Student: The target is a SnoaL-like domain-containing protein from Pseudomonadota.

Target sequence: MRLVAAAIAFALTSTAVQAEECKLTPKQVVSQFMDEFYIQKKVRSSFEKWVDPGYIQHNPYAATGRDAAITFLEKFVADNPGQKTTIHRVIADGNLVAVHSHGWNENGDAAAKRGFAVIDIFRVEGCRVMEHWDVLSPVPEASANSNTMF

Starting minibinder: MERFYLSEEQAEEQLEAFRDGLDNLPEQKAVFLAYFIGGSIMDLVDEVVRGREDPSDVADEIRDLFEDGVINEDVADELLDLLEEFVDRLRR

Predicted complex (target, then binder):
């Protein structure tokens, strides 16, 4: 019984010593990532800092992987210097974080200027974004009510 | 090298027809293109209707986007089909 107890203590000690803890909550990880990526438009540096290389993408028209995301989004930002984003809400439940934002192009036509309501959902592990889903909906010219989509 | 010299009214009609083609794609594809790609493609198509760009340069951009992994094959094929229809209309 003493040898079994020593083995258990050794295994627990080894696990604890090797663990590296992120000091940020999932909400804080995503909020800092979104500020650097969406607001500051620092595509490569924000993805390299906050996103895992194996980043799993669920948008059916975008490739999976961090490097694929960087390639795609660097092109998007370069081609659309008028692109703007306002982050309206960040909601976290455990390791899942949802971001509600408005993306528009102030240099585009009327539809592009109205832009899109965006929901991004991220899964976080440690200080890294691991996985992403999104939903985009165009902002219409008219609404059945007096409220915005934001 | 192929250039088209349209009246203002004809240019506006052809540009609108191309945008309608994008907007009539299945909803999720139309939304993706409208947000991420449609602005840059529409800028190139605008240059074509103004006589300042060759349609083959638009096709080359679409293929480059696919080869670089920015768009998948399904999206690239849709854009190339729309471009072919557009060029066919200009040639009539």

All structures and binding effects here come from computation, not measurement.

What does F36Y+L65F do to the binder?

Tutor: Computed binding stays about level, so the starting design remains the incumbent. In the binder's second helix, Y36 keeps the old phenylalanine's contacts with target F72 and F76 but loses L136. In its third helix, F65 still meets target K75 and adds F72. These changes may offset each other.

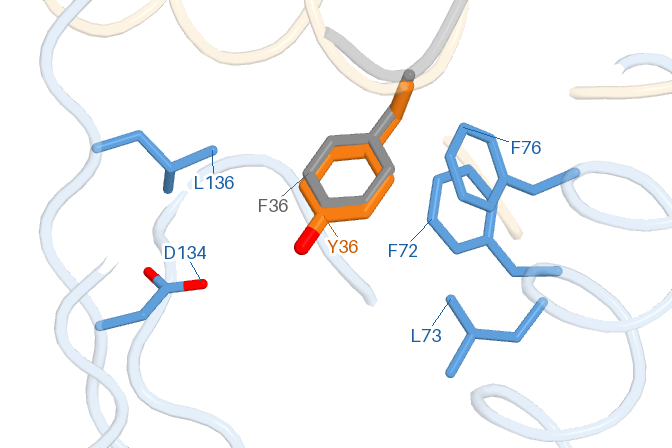
F36Y near target F72, F76 and L136, with the old side chain gray, the new one orange and target residues blue. These views use one predicted model apiece and draw its polar contacts as dashes; only those that persist from model to model count as bonds in the text.

Student: What about K29M+Y35R?

Tutor: It comes out far ahead in the prediction and becomes the incumbent. Both mutations lie in the second helix. M29 rests against target Y61 as lysine did, but without a charge. R35 keeps tyrosine's hydrogen bond to target Q83 and its packing against F116 and L136, losing G103. Such similar contacts don't explain the gain, and neither mutation can take sole credit.

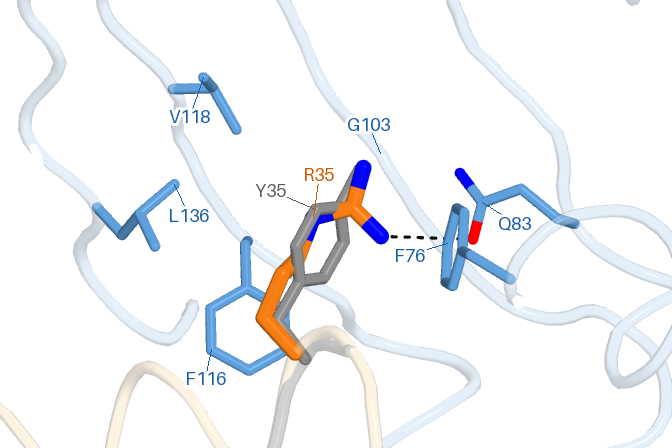
Y35R with target Q83, G103, F116 and L136.

Student: And M29E+R35Y?

Tutor: Computed binding drops sharply, and the model cannot place the binder reliably. Restoring tyrosine gives up R35, while glutamate puts a charge where methionine lay against target Y61. Either could be costly.

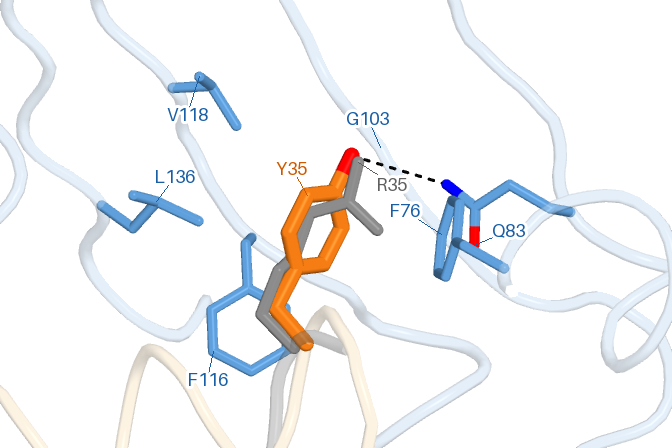
R35Y with target Q83, F116 and L136.

Student: How does F36R fare alone?

Tutor: It is expected to hurt badly, and no dependable binding arrangement emerges. Binder F36 sits against target F72 and F76. Since tyrosine seems tolerated here, I infer that this greasy patch suits an aromatic ring much better than a charge.

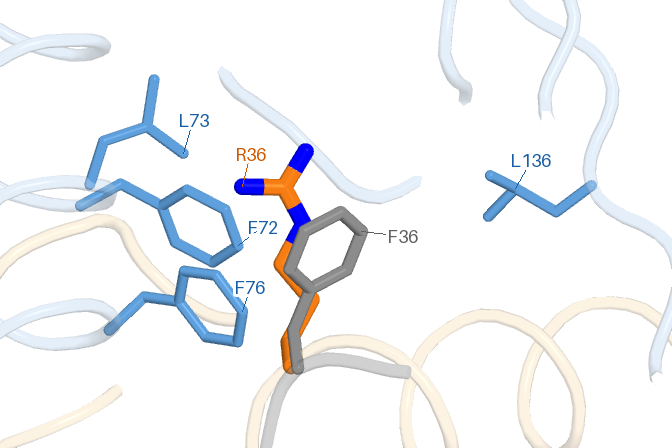
F36R, overlaid on the earlier design's pose, with target F72, F76 and L136.

Student: What happens with F32M+A34S, in the same helix?

Tutor: The mutant underperforms heavily in silico. M32 still touches target Y61 and F72, but lacks phenylalanine's flat face for meeting those rings. The more polar S34 hardly reaches target F116, which alanine packed against. Binder E61 also loses its salt bridge to target K75, so several losses may contribute.

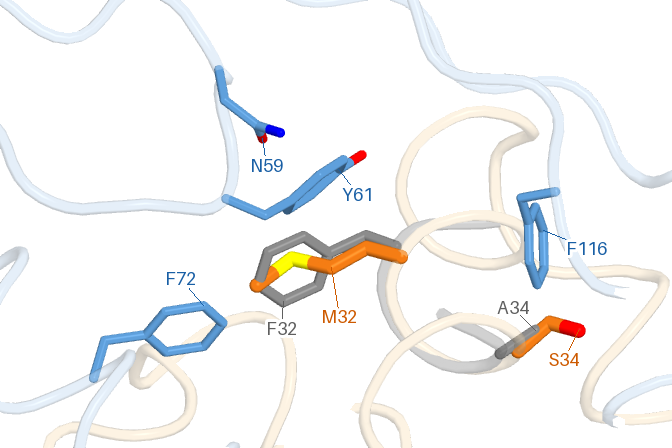
F32M+A34S with target Y61, F72 and F116.

Student: And R35Q+S40R?

Tutor: It is much less likely to bind, by the model. Q35 stays against target F116 and L136 but loses the hydrogen bond to Q83, perhaps because it is shorter. Binder S40 touched target D79, whereas R40 ends up near the similarly charged K75. Both look unfavorable, though their effects can't be separated.

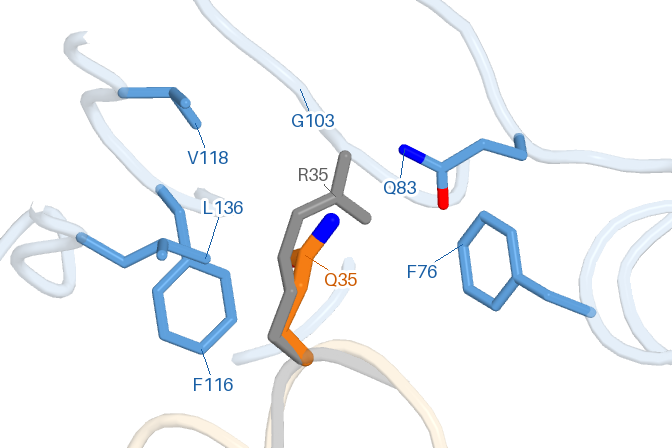
R35Q with target Q83, F116 and L136.

Student: What does Q28G+S40K do?

Tutor: Computed binding goes up, making this the incumbent. In the second helix, G28 gives up most of glutamine's contact with target Y61, while K40 lies against target D79 as serine did. Lysine may complement that acid without approaching K75 as arginine did, but no salt bridge appears, so the cause is uncertain.

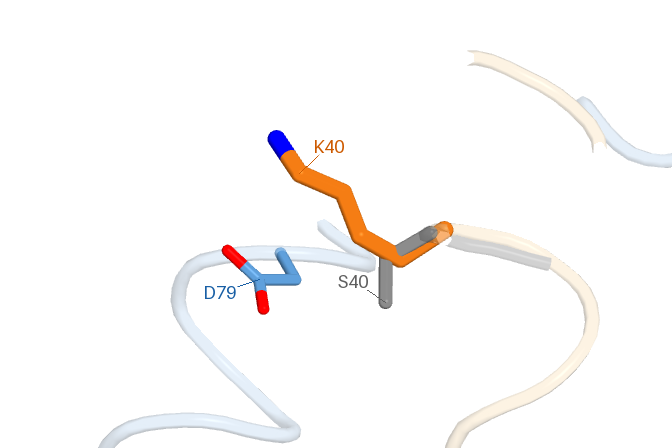
S40K with target D79.

Student: How about R19Y+F36M?

Tutor: That falls far behind in the prediction, with no trustworthy placement. Tyrosine cannot make the salt bridge from R19, in the binder's first helix, to target D109. Methionine removes the ring facing target F72 and F76. Either loss could be responsible.

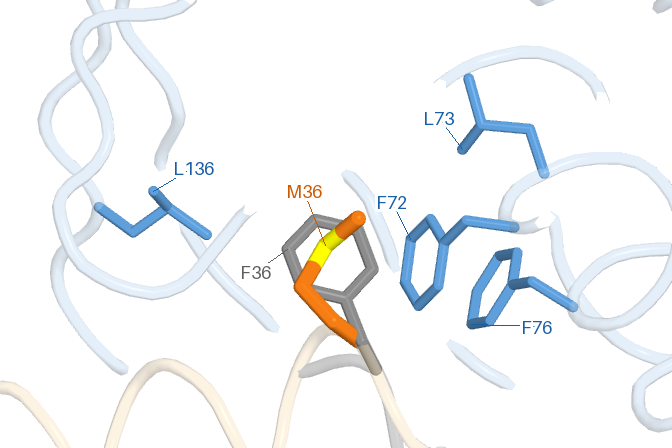
F36M with target F72, F76 and L136.

Student: And F32M+E61R?

Tutor: This is expected to hurt greatly, and the binder's position becomes uncertain. The binder's ring against target Y61 and F72 is gone again. In the third helix, arginine reverses the charge that paired with target K75, plausibly adding repulsion.

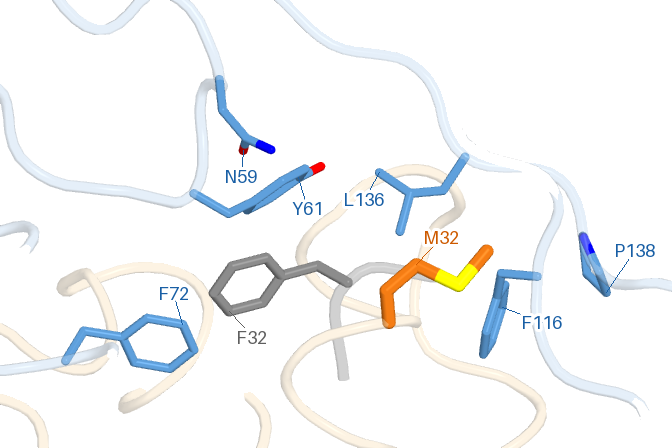
F32M with target Y61 and F72.

Student: What about D68S alone?

Tutor: It outperforms the incumbent in silico and replaces it. Both aspartate and serine, at this third-helix position, only graze target T71. The mutation removes a negative charge, but the contacts don't explain the gain.

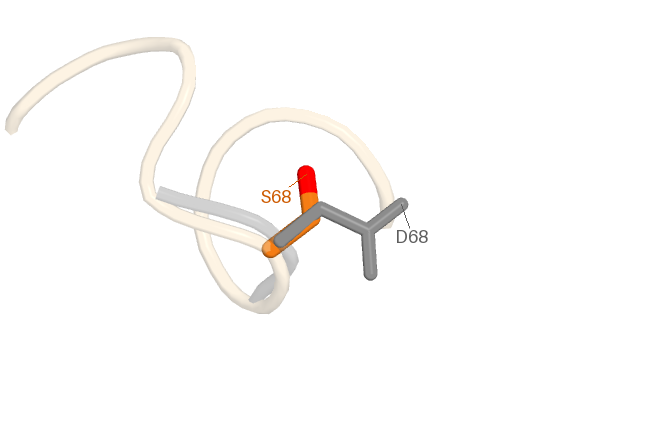
D68S, with no target residue close enough to be drawn.

Student: And V70M+N72M, in the loop after that helix?

Tutor: Computed binding goes down. M70 keeps valine's contacts with target F72 and K75 and adds T71, while binder I37 picks up F72. Binder N72 only brushed target P60 and Y61, and M72 brushes just P60. Flexible methionines may be costly to hold in place; extra contact is evidently no guarantee.

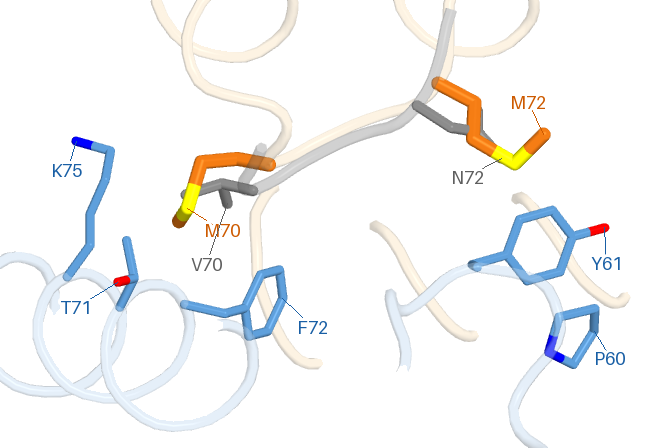
V70M+N72M with target P60, Y61, T71, F72 and K75.

Student: Are the conservative mutations F32Y+R35K tolerated?

Tutor: The mutant is far less likely to bind, by the model. Y32 keeps the packing against target Y61 and F72, and even hydrogen-bonds to the Y61 backbone. K35 still lies against target F116 and L136 but loses the bond to Q83, as glutamine did. That suggests positive charge alone cannot replace arginine, although the added hydroxyl on Y32 could also carry a cost.

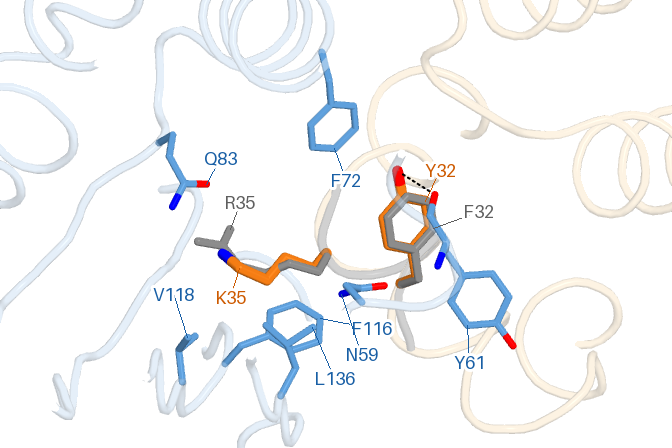
F32Y+R35K with target Y61, F72, Q83 and F116.

Student: What does E61Y+V70I do?

Tutor: It is expected to help, and becomes the incumbent. Binder E61 paired with target K75 but sat near the negatively charged D79. The new tyrosine packs against both and hydrogen-bonds to D79, plausibly a good trade for the salt bridge. I70 adds target T71 to valine's F72 and K75, as methionine did, but with a stiffer, branched side chain. Binder V75 also gains contact with target Y61. The credit belongs to the pair.

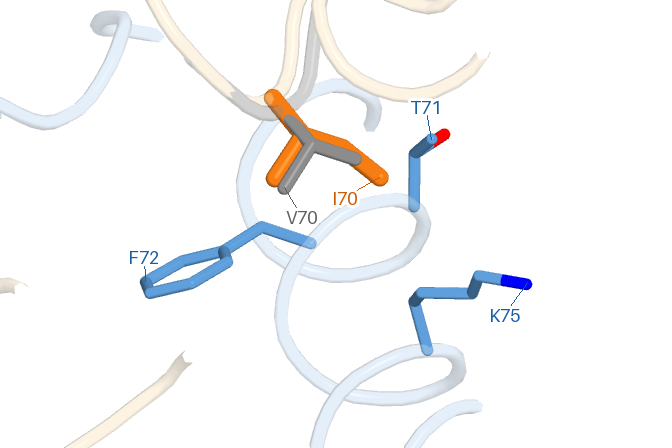
V70I with target T71, F72 and K75.

Student: And L65F+I70E?

Tutor: It comes out behind in the prediction. F65 adds target F72 to leucine's K75 contact, and binder I37 and I71 also reach F72. E70 keeps target T71 and F72 but loses K75, despite their opposite charges. L65F appeared earlier in a mutant with little net change, so I suspect the charge beside the F72 ring, though nothing isolates it.

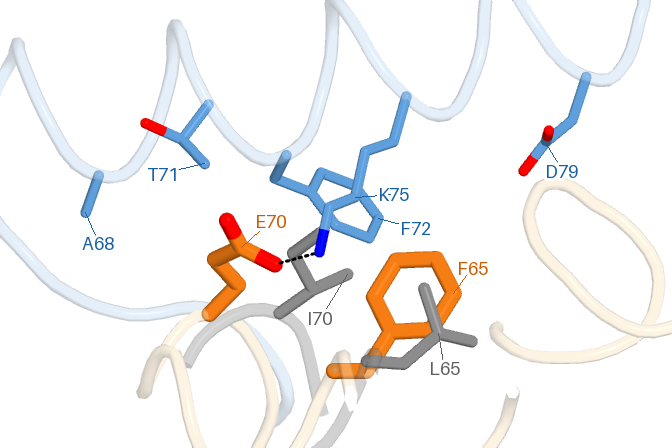
L65F+I70E with target T71, F72 and K75.

Student: What about V31I+F32L?

Tutor: It underperforms by a wide margin in silico, without a credible bound arrangement. Isoleucine adds bulk where binder V31 meets target L136, and leucine removes the ring against target Y61 and F72. Crowding or lost aromatic packing could be responsible.

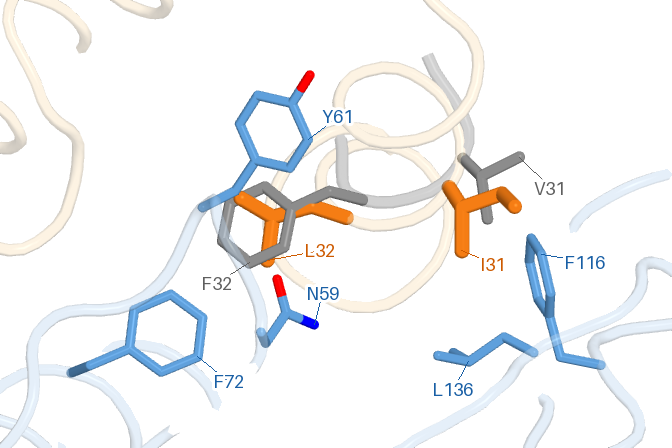
V31I+F32L with target Y61, F72 and L136.

Student: Which design is best overall?

Tutor: The incumbent, carrying Q28G+K29M+Y35R+S40K+E61Y+D68S+V70I. It comes out far ahead of the start in the prediction, with a confidently modelled interface.

Final sequence: MERFYLSEEQAEEQLEAFRDGLDNLPEGMAVFLARFIGGKIMDLVDEVVRGREDPSDVADYIRDLFESGIINEDVADELLDLLEEFVDRLRR

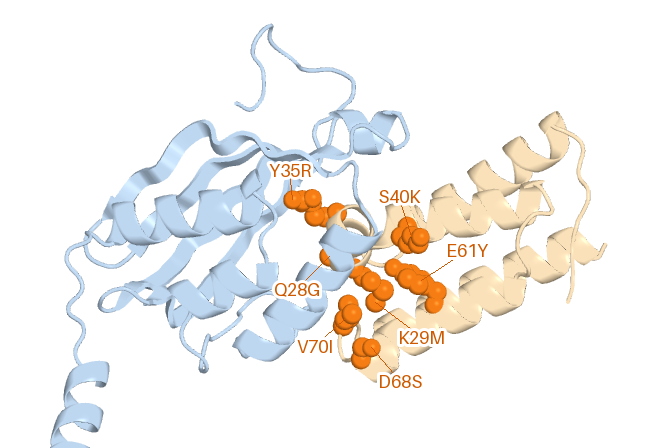
The final complex, target pale blue and binder pale orange, with side chains that differ from the start as orange spheres.

Student: So what does this target want from a binder?

Tutor: The predictions favor a largely hydrophobic second helix: phenylalanine at binder position 32 against target Y61 and F72, an aromatic ring at 36 against F72 and F76, and methionine at 29 on Y61. Small binder residues V31 and A34 meet target L136 and F116, respectively. Arginine at 35 combines packing on those two with a hydrogen bond to target Q83.

Around that core, they favor binder R19 pairing with target D109, binder K40 and Y61 beside target D79, and binder L65 and I70 against target K75, with I70 also covering T71 and F72. Serine is preferred to aspartate at binder position 68.

The clearest thing to avoid is arginine at binder position 36. Replacing F32 or R35, placing glutamate at 29 or 70, or putting arginine near target K75 also looks unfavorable, though that evidence comes only from paired mutations.